# Nanobody edits at the surface of Na+/H+ antiporter subunit E

Target, Na+/H+ antiporter subunit E from Betaproteobacteria: MLHPAALVRLSLRFIAHCVLSGMATARIILRHRPARAGLVRLRTAPMSETGAAVLAALVSLTPGSSVIDIDPERREMLVHLLDLDSADATVAGIRRDFEPDVAALFPAGGRR

Starting nanobody binder, numbered sequentially along the chain: QVQLQESGGGLVQAGGSLRLSCTTSGRNLSGYDLSWFRQAPGEEREFVGAIQAEYGPTYYADSVKGRFTISRDNAKNTFYLQMNSLKTEDTAVYYCAAEPPYYIPPHDESVYWGQGTQVTVSS

In silico complex, binder last:
């Protein structure tokens, strides 16, 4: 199924997310304050393995986050965050800005 | 600790409808991801649908899309699975589940499961 609006929306949100995250990361560096980096484990929306890989790529390409591991069977991702104190905002952003469109573009099969 | 209780299961004829409820005591579920799963005898547990946070998107398995609807009632701390146009293949034990959107290892939050409610669809 073709989803051109979802692709455009996803692209625009990705660019905005990169700019905002890059600005936040730069602010931490310029303020010379240590950020408390760490890992979070989150469960993704149901999607295909390809969808999970795409979501992981989008998250890793944004400044301040990197996907360390994915488990599509359990719908889990282990994400390294540069600033763990912003984990709530970061996870909410992933779920608001990326996840719905990726799930729509790469839907899970009926098994899951 | 979160305790989930399903209700609303039963016997229904094909083409009919049922509404399942999942209620928790004492804890606000608005920050939790809420899901429905089902398991037929001899089969693996199957994802049915989910709702992320209070106003987040809903997701459905292809086998139920268009027939099932997930909703919540924040005043009652309850969420629902409205099942319409039921088929005999929908016969299963239905479980609700709740989990936080993320956790920080090594501190681990388990998925909280209900005990399940039987739904039987006769032809």

All structures and changes in binding described here were predicted by computation, and none was measured.

## CDR3 and the neighbouring CDR2 surface

The first variant combined the binder edits Tyr59Glu, Tyr102His and Pro105Ile. In CDR2, Tyr59 had rested against target Ala45, Pro46 and Ala103. In CDR3, Tyr102 had touched target Val40, Leu42, Ala87, Asp88 and Val91, hydrogen-bonding to Asp88, while Pro105 lay against target Leu39 and Val40. The variant ranked far worse than the starting design, which remained the current lead. No reliable binding mode emerged, possibly because largely nonpolar contacts were disrupted, but no single edit could be blamed.

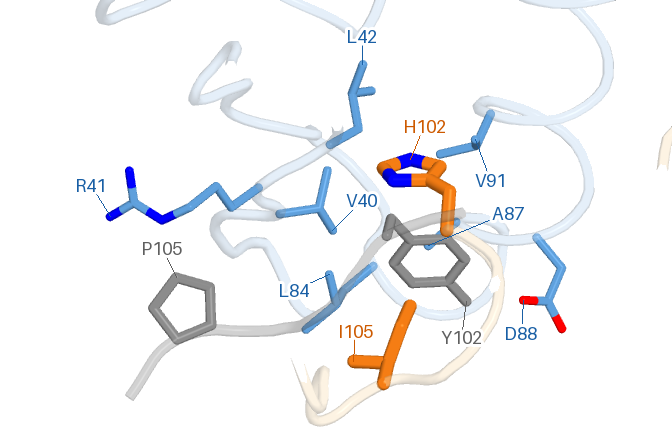
Tyr102His and Pro105Ile, overlaid on the earlier pose near target Val40, Arg41, Asp88 and Val91, with old side chains gray, new ones orange and target residues blue. In every panel, a dashed line is a polar contact in that particular model; the discussion ignores those that don't recur across predictions.

Glu109Asp shortened a CDR3 side chain that had no persistent contact with the target. Predicted affinity was essentially unchanged, and the edit was not kept. The aspartate made no lasting contact either, which probably explained the tolerance, although binder Tyr59 lost touch with target Ala103.

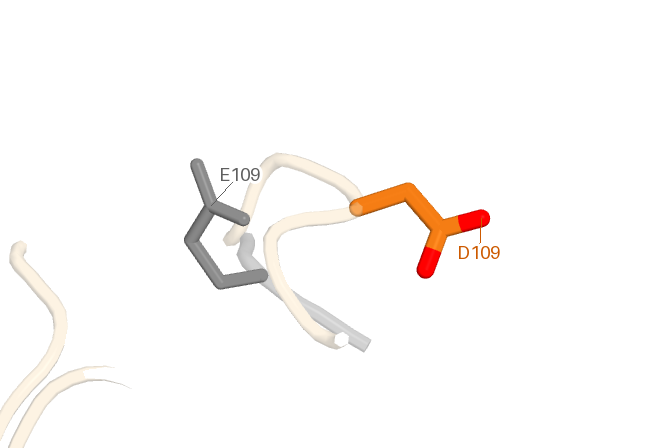
Glu109Asp, with no target residue near enough to be shown.

Pro101Tyr replaced a CDR3 proline whose backbone hydrogen-bonded to target Arg95. This variant came out behind in the prediction and could not be placed reliably on the target. The large ring may have fitted poorly beside the target helix, or altered the shape of the loop.

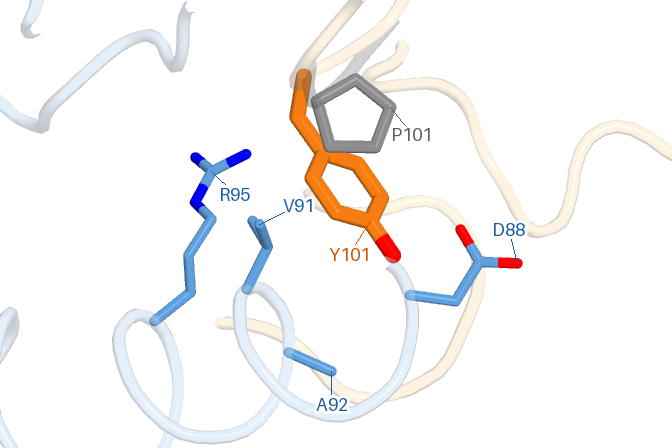
Pro101Tyr beside target Asp88, Val91, Ala92 and Arg95.

## Contacts along the target's helical face

The next variant carried Gln52Arg and Pro57Arg in CDR2, with Pro100Leu and Pro106Asp in CDR3. Binder Gln52 had touched target Arg95 and hydrogen-bonded to target Glu99. Binder Pro57 had only grazed target Pro100, and neither CDR3 proline held a steady contact. The modelled interaction got stronger, and all four edits entered the current lead.

Binder Arg52 formed a salt bridge with target Glu99, despite lying against the like-charged target Arg95, and binder Arg57 made fuller contact with target Pro100. The backbone of binder Leu100 hydrogen-bonded to target Arg43, while Asp106 stayed unengaged. Among other shifts, binder Phe47 reached target Arg75, and binder Pro101 exchanged its hydrogen bond to target Arg95 for packing. The salt bridge and longer side chains plausibly helped, but their contributions were not separated.

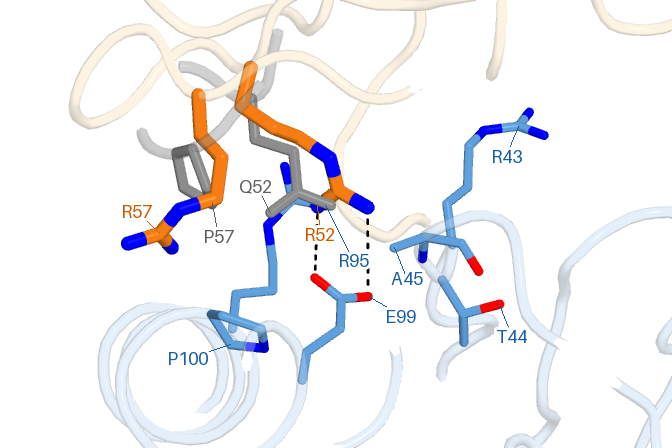
Gln52Arg and Pro57Arg near target Arg43, Arg95, Glu99 and Pro100.

Tyr102Ser removed the binder ring that lay against target Val40, Ala87, Asp88 and Val91 and hydrogen-bonded to Asp88. Predicted affinity decreased sharply, and no dependable pose remained. Serine retains a hydroxyl, but it was probably too short to reach the aspartate or cover the nonpolar surface between strand and helix.

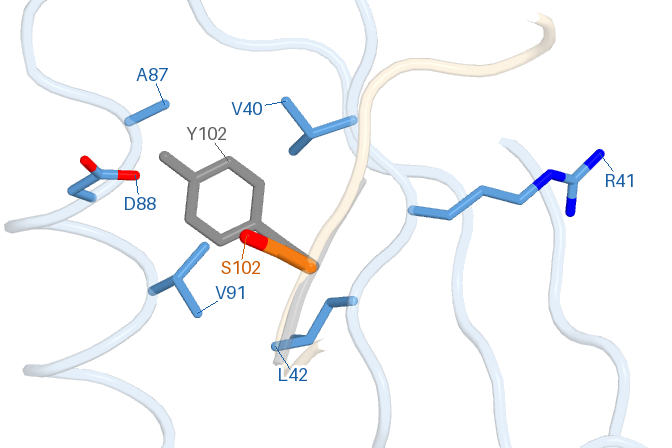
Tyr102Ser among target Val40, Ala87, Asp88 and Val91.

Arg52Tyr, Glu54Lys and Tyr59Thr were then combined in CDR2. Binder Arg52 and Glu54 had formed salt bridges with target Glu99 and Arg95, respectively, and Tyr59 had covered target Ala45 and Pro46. The variant fell far behind the current lead in the prediction, and its placement was uncertain. Lost charge pairing, a lysine facing target Arg95 and a smaller residue at binder position 59 were all possible causes.

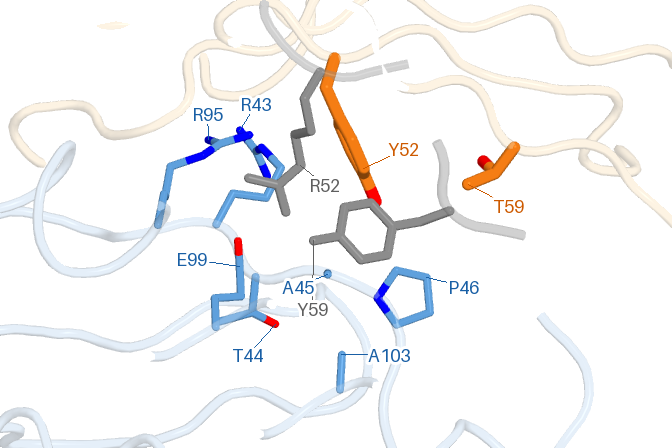
Arg52Tyr and Tyr59Thr near target Ala45, Pro46, Arg95 and Glu99.

## The interface rim and the target strand

Ser30Asp in CDR1 was tested with His107Asp and Ser110His in CDR3. Of the original residues, only Ser110 had a steady contact, a hydrogen bond to target Arg43. The variant ranked better and became the current lead. None of the new residues engaged the target consistently, but binder Tyr55 gained a hydrogen bond to target Arg96, and binder Pro105 settled against target Leu39. The added negative charge may have suited this arginine-rich surface, though contacts at the edited positions did not explain the gain.

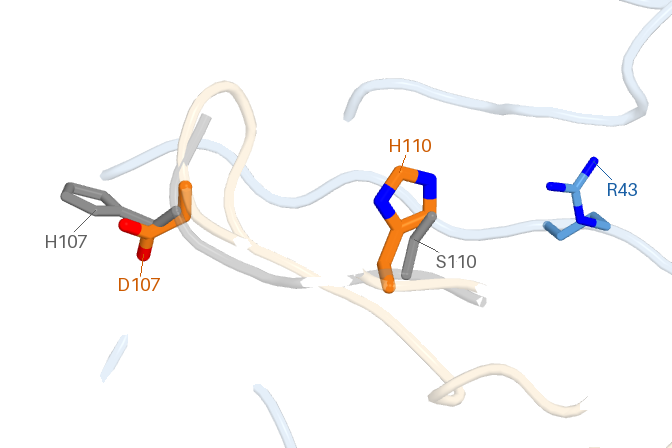
Ser110His and His107Asp with target Arg43.

Another variant combined Ala53Gly, Pro101Leu and Tyr103Asn. Binder Ala53 had brushed target Arg95, and Pro101 had leaned on the same residue. Binder Tyr103 had lain along Arg41 in a target strand, with a hydrogen bond joining their backbones. The modelled interaction became much weaker, with no trustworthy pose. Losing both the proline's constraint and the tyrosine's broad face may have disturbed the pairing of CDR3 with that strand.

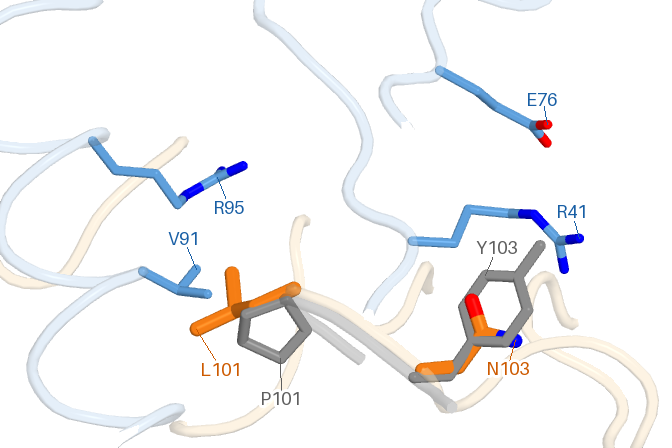
Tyr103Asn and Pro101Leu near target Arg41, Glu76, Val91 and Arg95.

Ala53Pro, Tyr55Gly and Ile104Asp followed. Binder Ala53 and Ile104 had made marginal contact with target Arg95 and Leu39, respectively, while Tyr55 had touched and hydrogen-bonded to target Arg96. The variant ranked about level with the current lead and was not adopted. Pro53 still grazed target Arg95, Gly55 and Asp104 held no contacts, and binder Pro105 gained contact with target Leu78. The lost interactions appeared dispensable, although opposing effects could have cancelled.

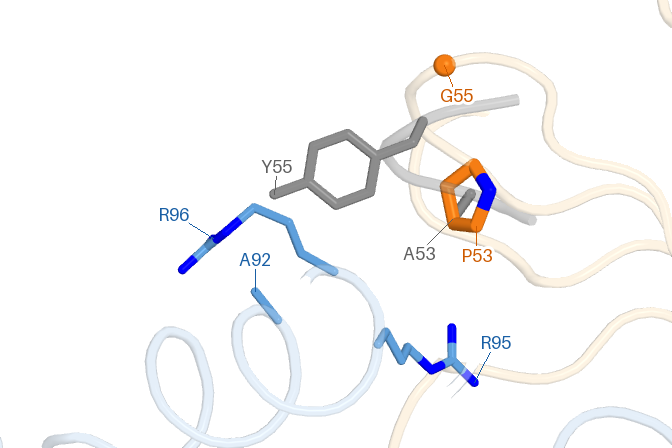
Tyr55Gly and Ala53Pro beside target Ala92, Arg95 and Arg96.

## CDR2 and CDR3 across strand and helix

Arg52His, Tyr59Asn, Tyr102Ser and Tyr103His were introduced together. Binder Arg52 had paired with target Glu99, and Tyr59 had covered target Ala45 and Pro46. Binder Tyr102 had spanned the target patch from Val40 to Asp88, and Tyr103 had paired with target Arg41. Predicted affinity decreased greatly, and no clear binding mode was found. Tyr102Ser had already caused a large loss alone, so the result said little about the other edits.

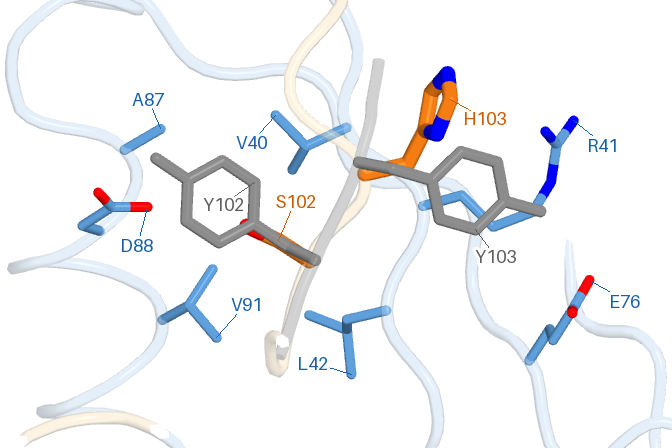
Tyr102Ser and Tyr103His near target Val40, Arg41, Glu76, Asp88 and Val91.

In the variant with Glu54Asp, Pro101Lys and Tyr103Leu, the old binder residues had respectively formed a salt bridge with target Arg95, rested against that arginine, and lain along target Arg41. It ranked worse, and its pose shifted. Asp54 kept the salt bridge, while Lys101 formed one with target Asp88 and made a backbone hydrogen bond to target Arg95. Leu103 retained the backbone bond to target Arg41 but not the packing, and binder Phe47 lost target Arg75. The new charge pair apparently did not compensate for the altered fit.

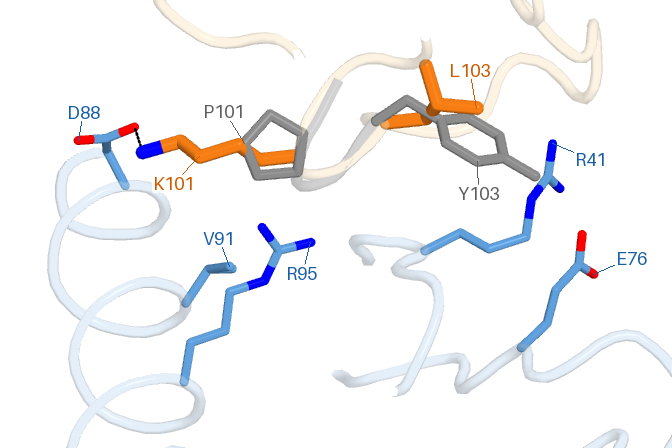
Pro101Lys and Tyr103Leu near target Arg41, Glu76, Asp88 and Arg95.

Arg57Met, Pro101Glu and Ile104Leu changed binder residues that had touched target Pro100, Arg95 and, faintly, Leu39. The modelled interaction stayed about as strong, and the current lead was retained. Met57 preserved the contact with target Pro100, and Leu104 reached target Leu84. Glu101 lay against target Arg95 and paired its backbone with that of target Arg43. However, binder Glu54 and Tyr55 lost their polar bonds to target Arg95 and Arg96. Gains and losses may have balanced, and proline did not appear indispensable at binder position 101.

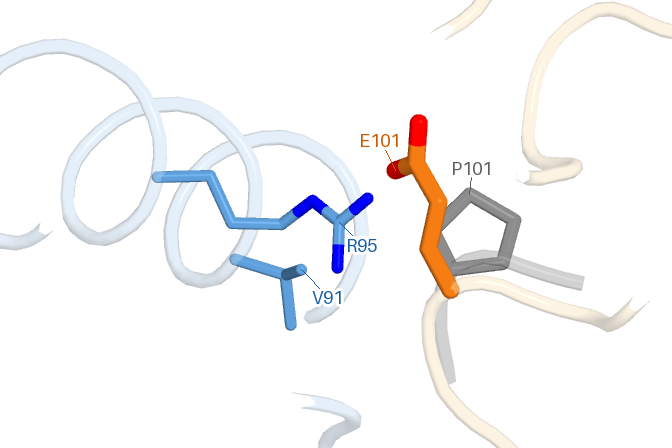
Pro101Glu beside target Val91 and Arg95.

Tyr55Gly was next tested alone, removing the binder side chain that touched and hydrogen-bonded to target Arg96. Predicted affinity increased, and the edit joined the current lead. Gly55 had no lasting contact, but binder Pro101 regained its backbone hydrogen bond to target Arg95. A small, flexible residue may have let the neighbouring loops settle more favorably. The earlier neutral result suggested that Ala53Pro, Ile104Asp or both had offset this benefit.

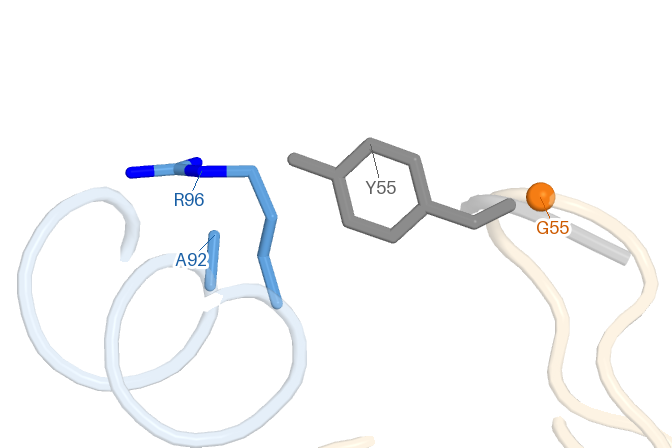
Tyr55Gly near target Ala92 and Arg96.

## Aromatic contacts and their surrounding loops

Tyr59Asn, Tyr103Gly and Pro105Ser replaced three ring-bearing binder residues. Tyr59 had contacted target Ala45 and Pro46, Tyr103 target Arg41, and Pro105 target Leu39 and Val40. This combination ranked far worse and gave no well-defined complex. The replacements probably covered too little of the target strand and adjoining loop, and they may also have loosened CDR3.

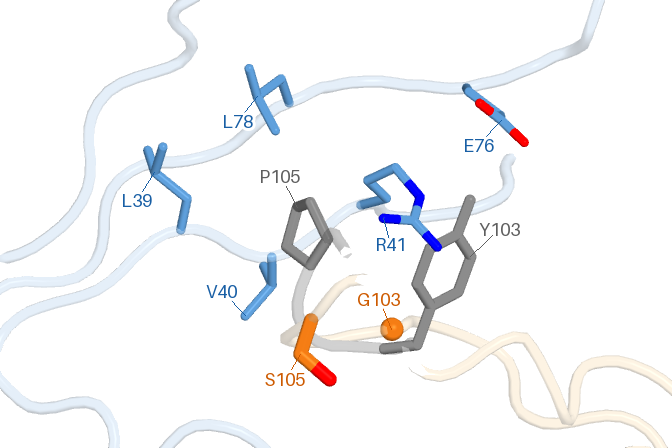
Tyr103Gly and Pro105Ser near target Leu39, Val40, Arg41, Glu76 and Leu78.

Arg57Asn, Tyr59Phe and Tyr103Arg altered the binder's contacts with target Pro100, the Ala45–Pro46 loop and Arg41, respectively. The prediction put this variant behind the current lead. Asn57 only skimmed target Arg95 and Pro100, whereas Phe59 kept the tyrosine's contacts. Arg103 maintained the backbone bond and packing with target Arg41 and added a salt bridge to target Glu76, but it also brought positive charge close to target Arg41 and Arg74. That repulsion, or the reduced contact at binder position 57, may have outweighed the new bridge.

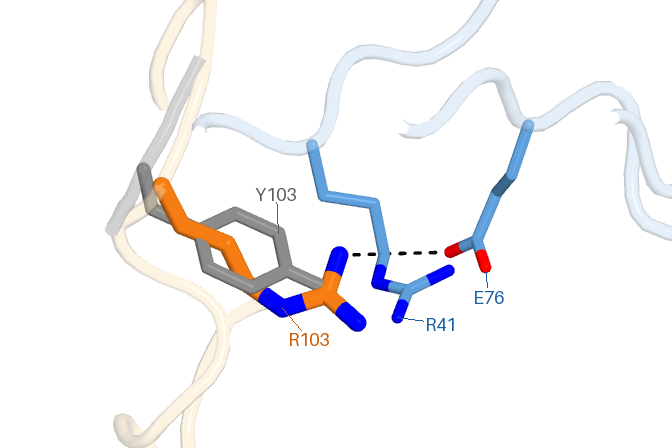
Tyr103Arg with target Arg41 and Glu76.

Leu29Val and Leu34Ile in CDR1 were combined with Asp108Pro in CDR3, all at positions without steady target contact. The variant came out ahead in the prediction and became the current lead. The new residues also stayed unengaged, but binder Leu100 and Pro101 gained backbone hydrogen bonds to target Arg43, and binder Tyr103 now touched that residue. Binder Arg52 and Pro101 lost hydrogen bonds to target Arg43 and Arg95, respectively. The benefit was probably indirect, through a change in loop shape.

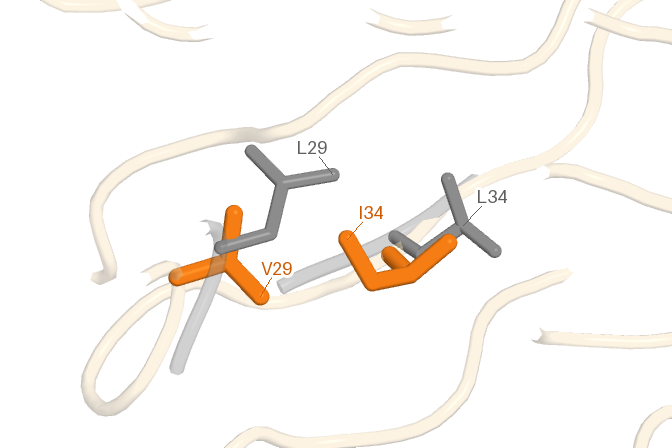
Leu29Val and Leu34Ile, with no target residue close enough to appear.

Tyr102Lys placed a positive charge where the binder's tyrosine had hydrogen-bonded to target Asp88 and covered target Val40, Ala87 and Val91. The modelled interaction got far weaker, and the edit was discarded. Lys102 formed a salt bridge with target Asp88 and kept the helix contacts, while binder Glu54 regained its bridge to target Arg95. However, both Lys102 and binder Pro105 lost target Val40. Charge pairing apparently could not replace a ring spanning strand and helix.

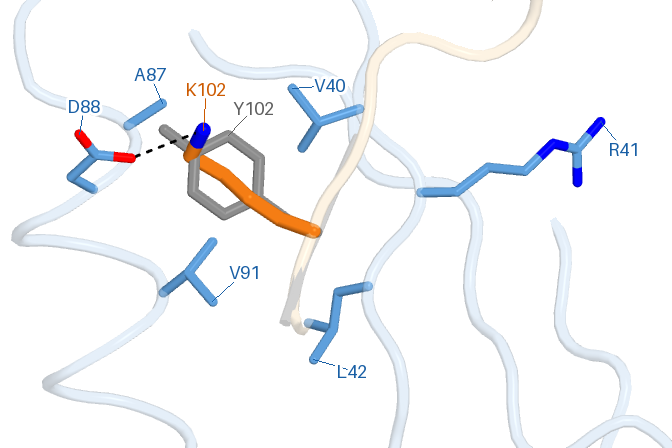
Tyr102Lys among target Val40, Ala87, Asp88 and Val91.

## The whole interface

The best design carried Leu29Val, Ser30Asp, Leu34Ile, Gln52Arg, Tyr55Gly, Pro57Arg, Pro100Leu, Pro106Asp, His107Asp, Asp108Pro and Ser110His. It ranked far better than the starting nanobody, and its interface was predicted with confidence.

Its sequence was: QVQLQESGGGLVQAGGSLRLSCTTSGRNVDGYDISWFRQAPGEEREFVGAIRAEGGRTYYADSVKGRFTISRDNAKNTFYLQMNSLKTEDTAVYYCAAELPYYIPDDPEHVYWGQGTQVTVSS

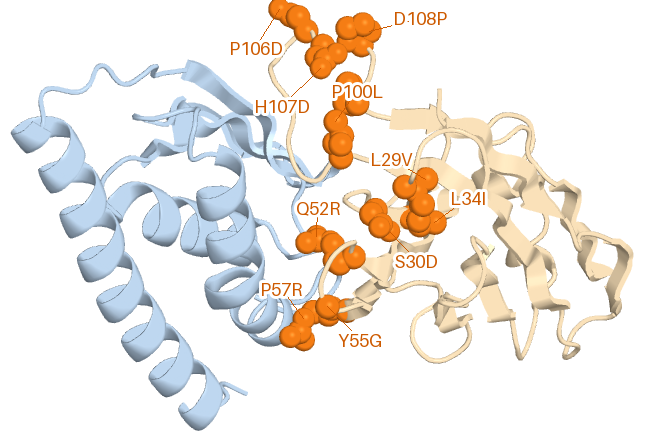
The whole final complex, with the target pale blue, the binder pale orange and side chains that differ from the start as orange spheres.

The predictions favored a CDR3 that paired its backbone with target Arg41 and Arg43 while covering the adjacent nonpolar surface. Tyrosine at binder position 102 had the clearest support, offering both a broad ring and a hydrogen bond to target Asp88. Combined edits also pointed, less directly, to aromatic residues at binder positions 59 and 103 and proline at 105. Around these, the best design paired binder Arg52 with target Glu99, binder Asp33 with target Arg95, and binder Glu99 with target Arg43 and Arg75, although the two acidic residues were never varied.

Elsewhere on the binder, the predictions favored glycine at 55, were consistent with a long side chain at 57, and rewarded some edits outside the contact surface. They disfavored serine or lysine at 102, tyrosine at 101, and variants that gave up aromatic packing in CDR3, even when a new salt bridge formed in its place.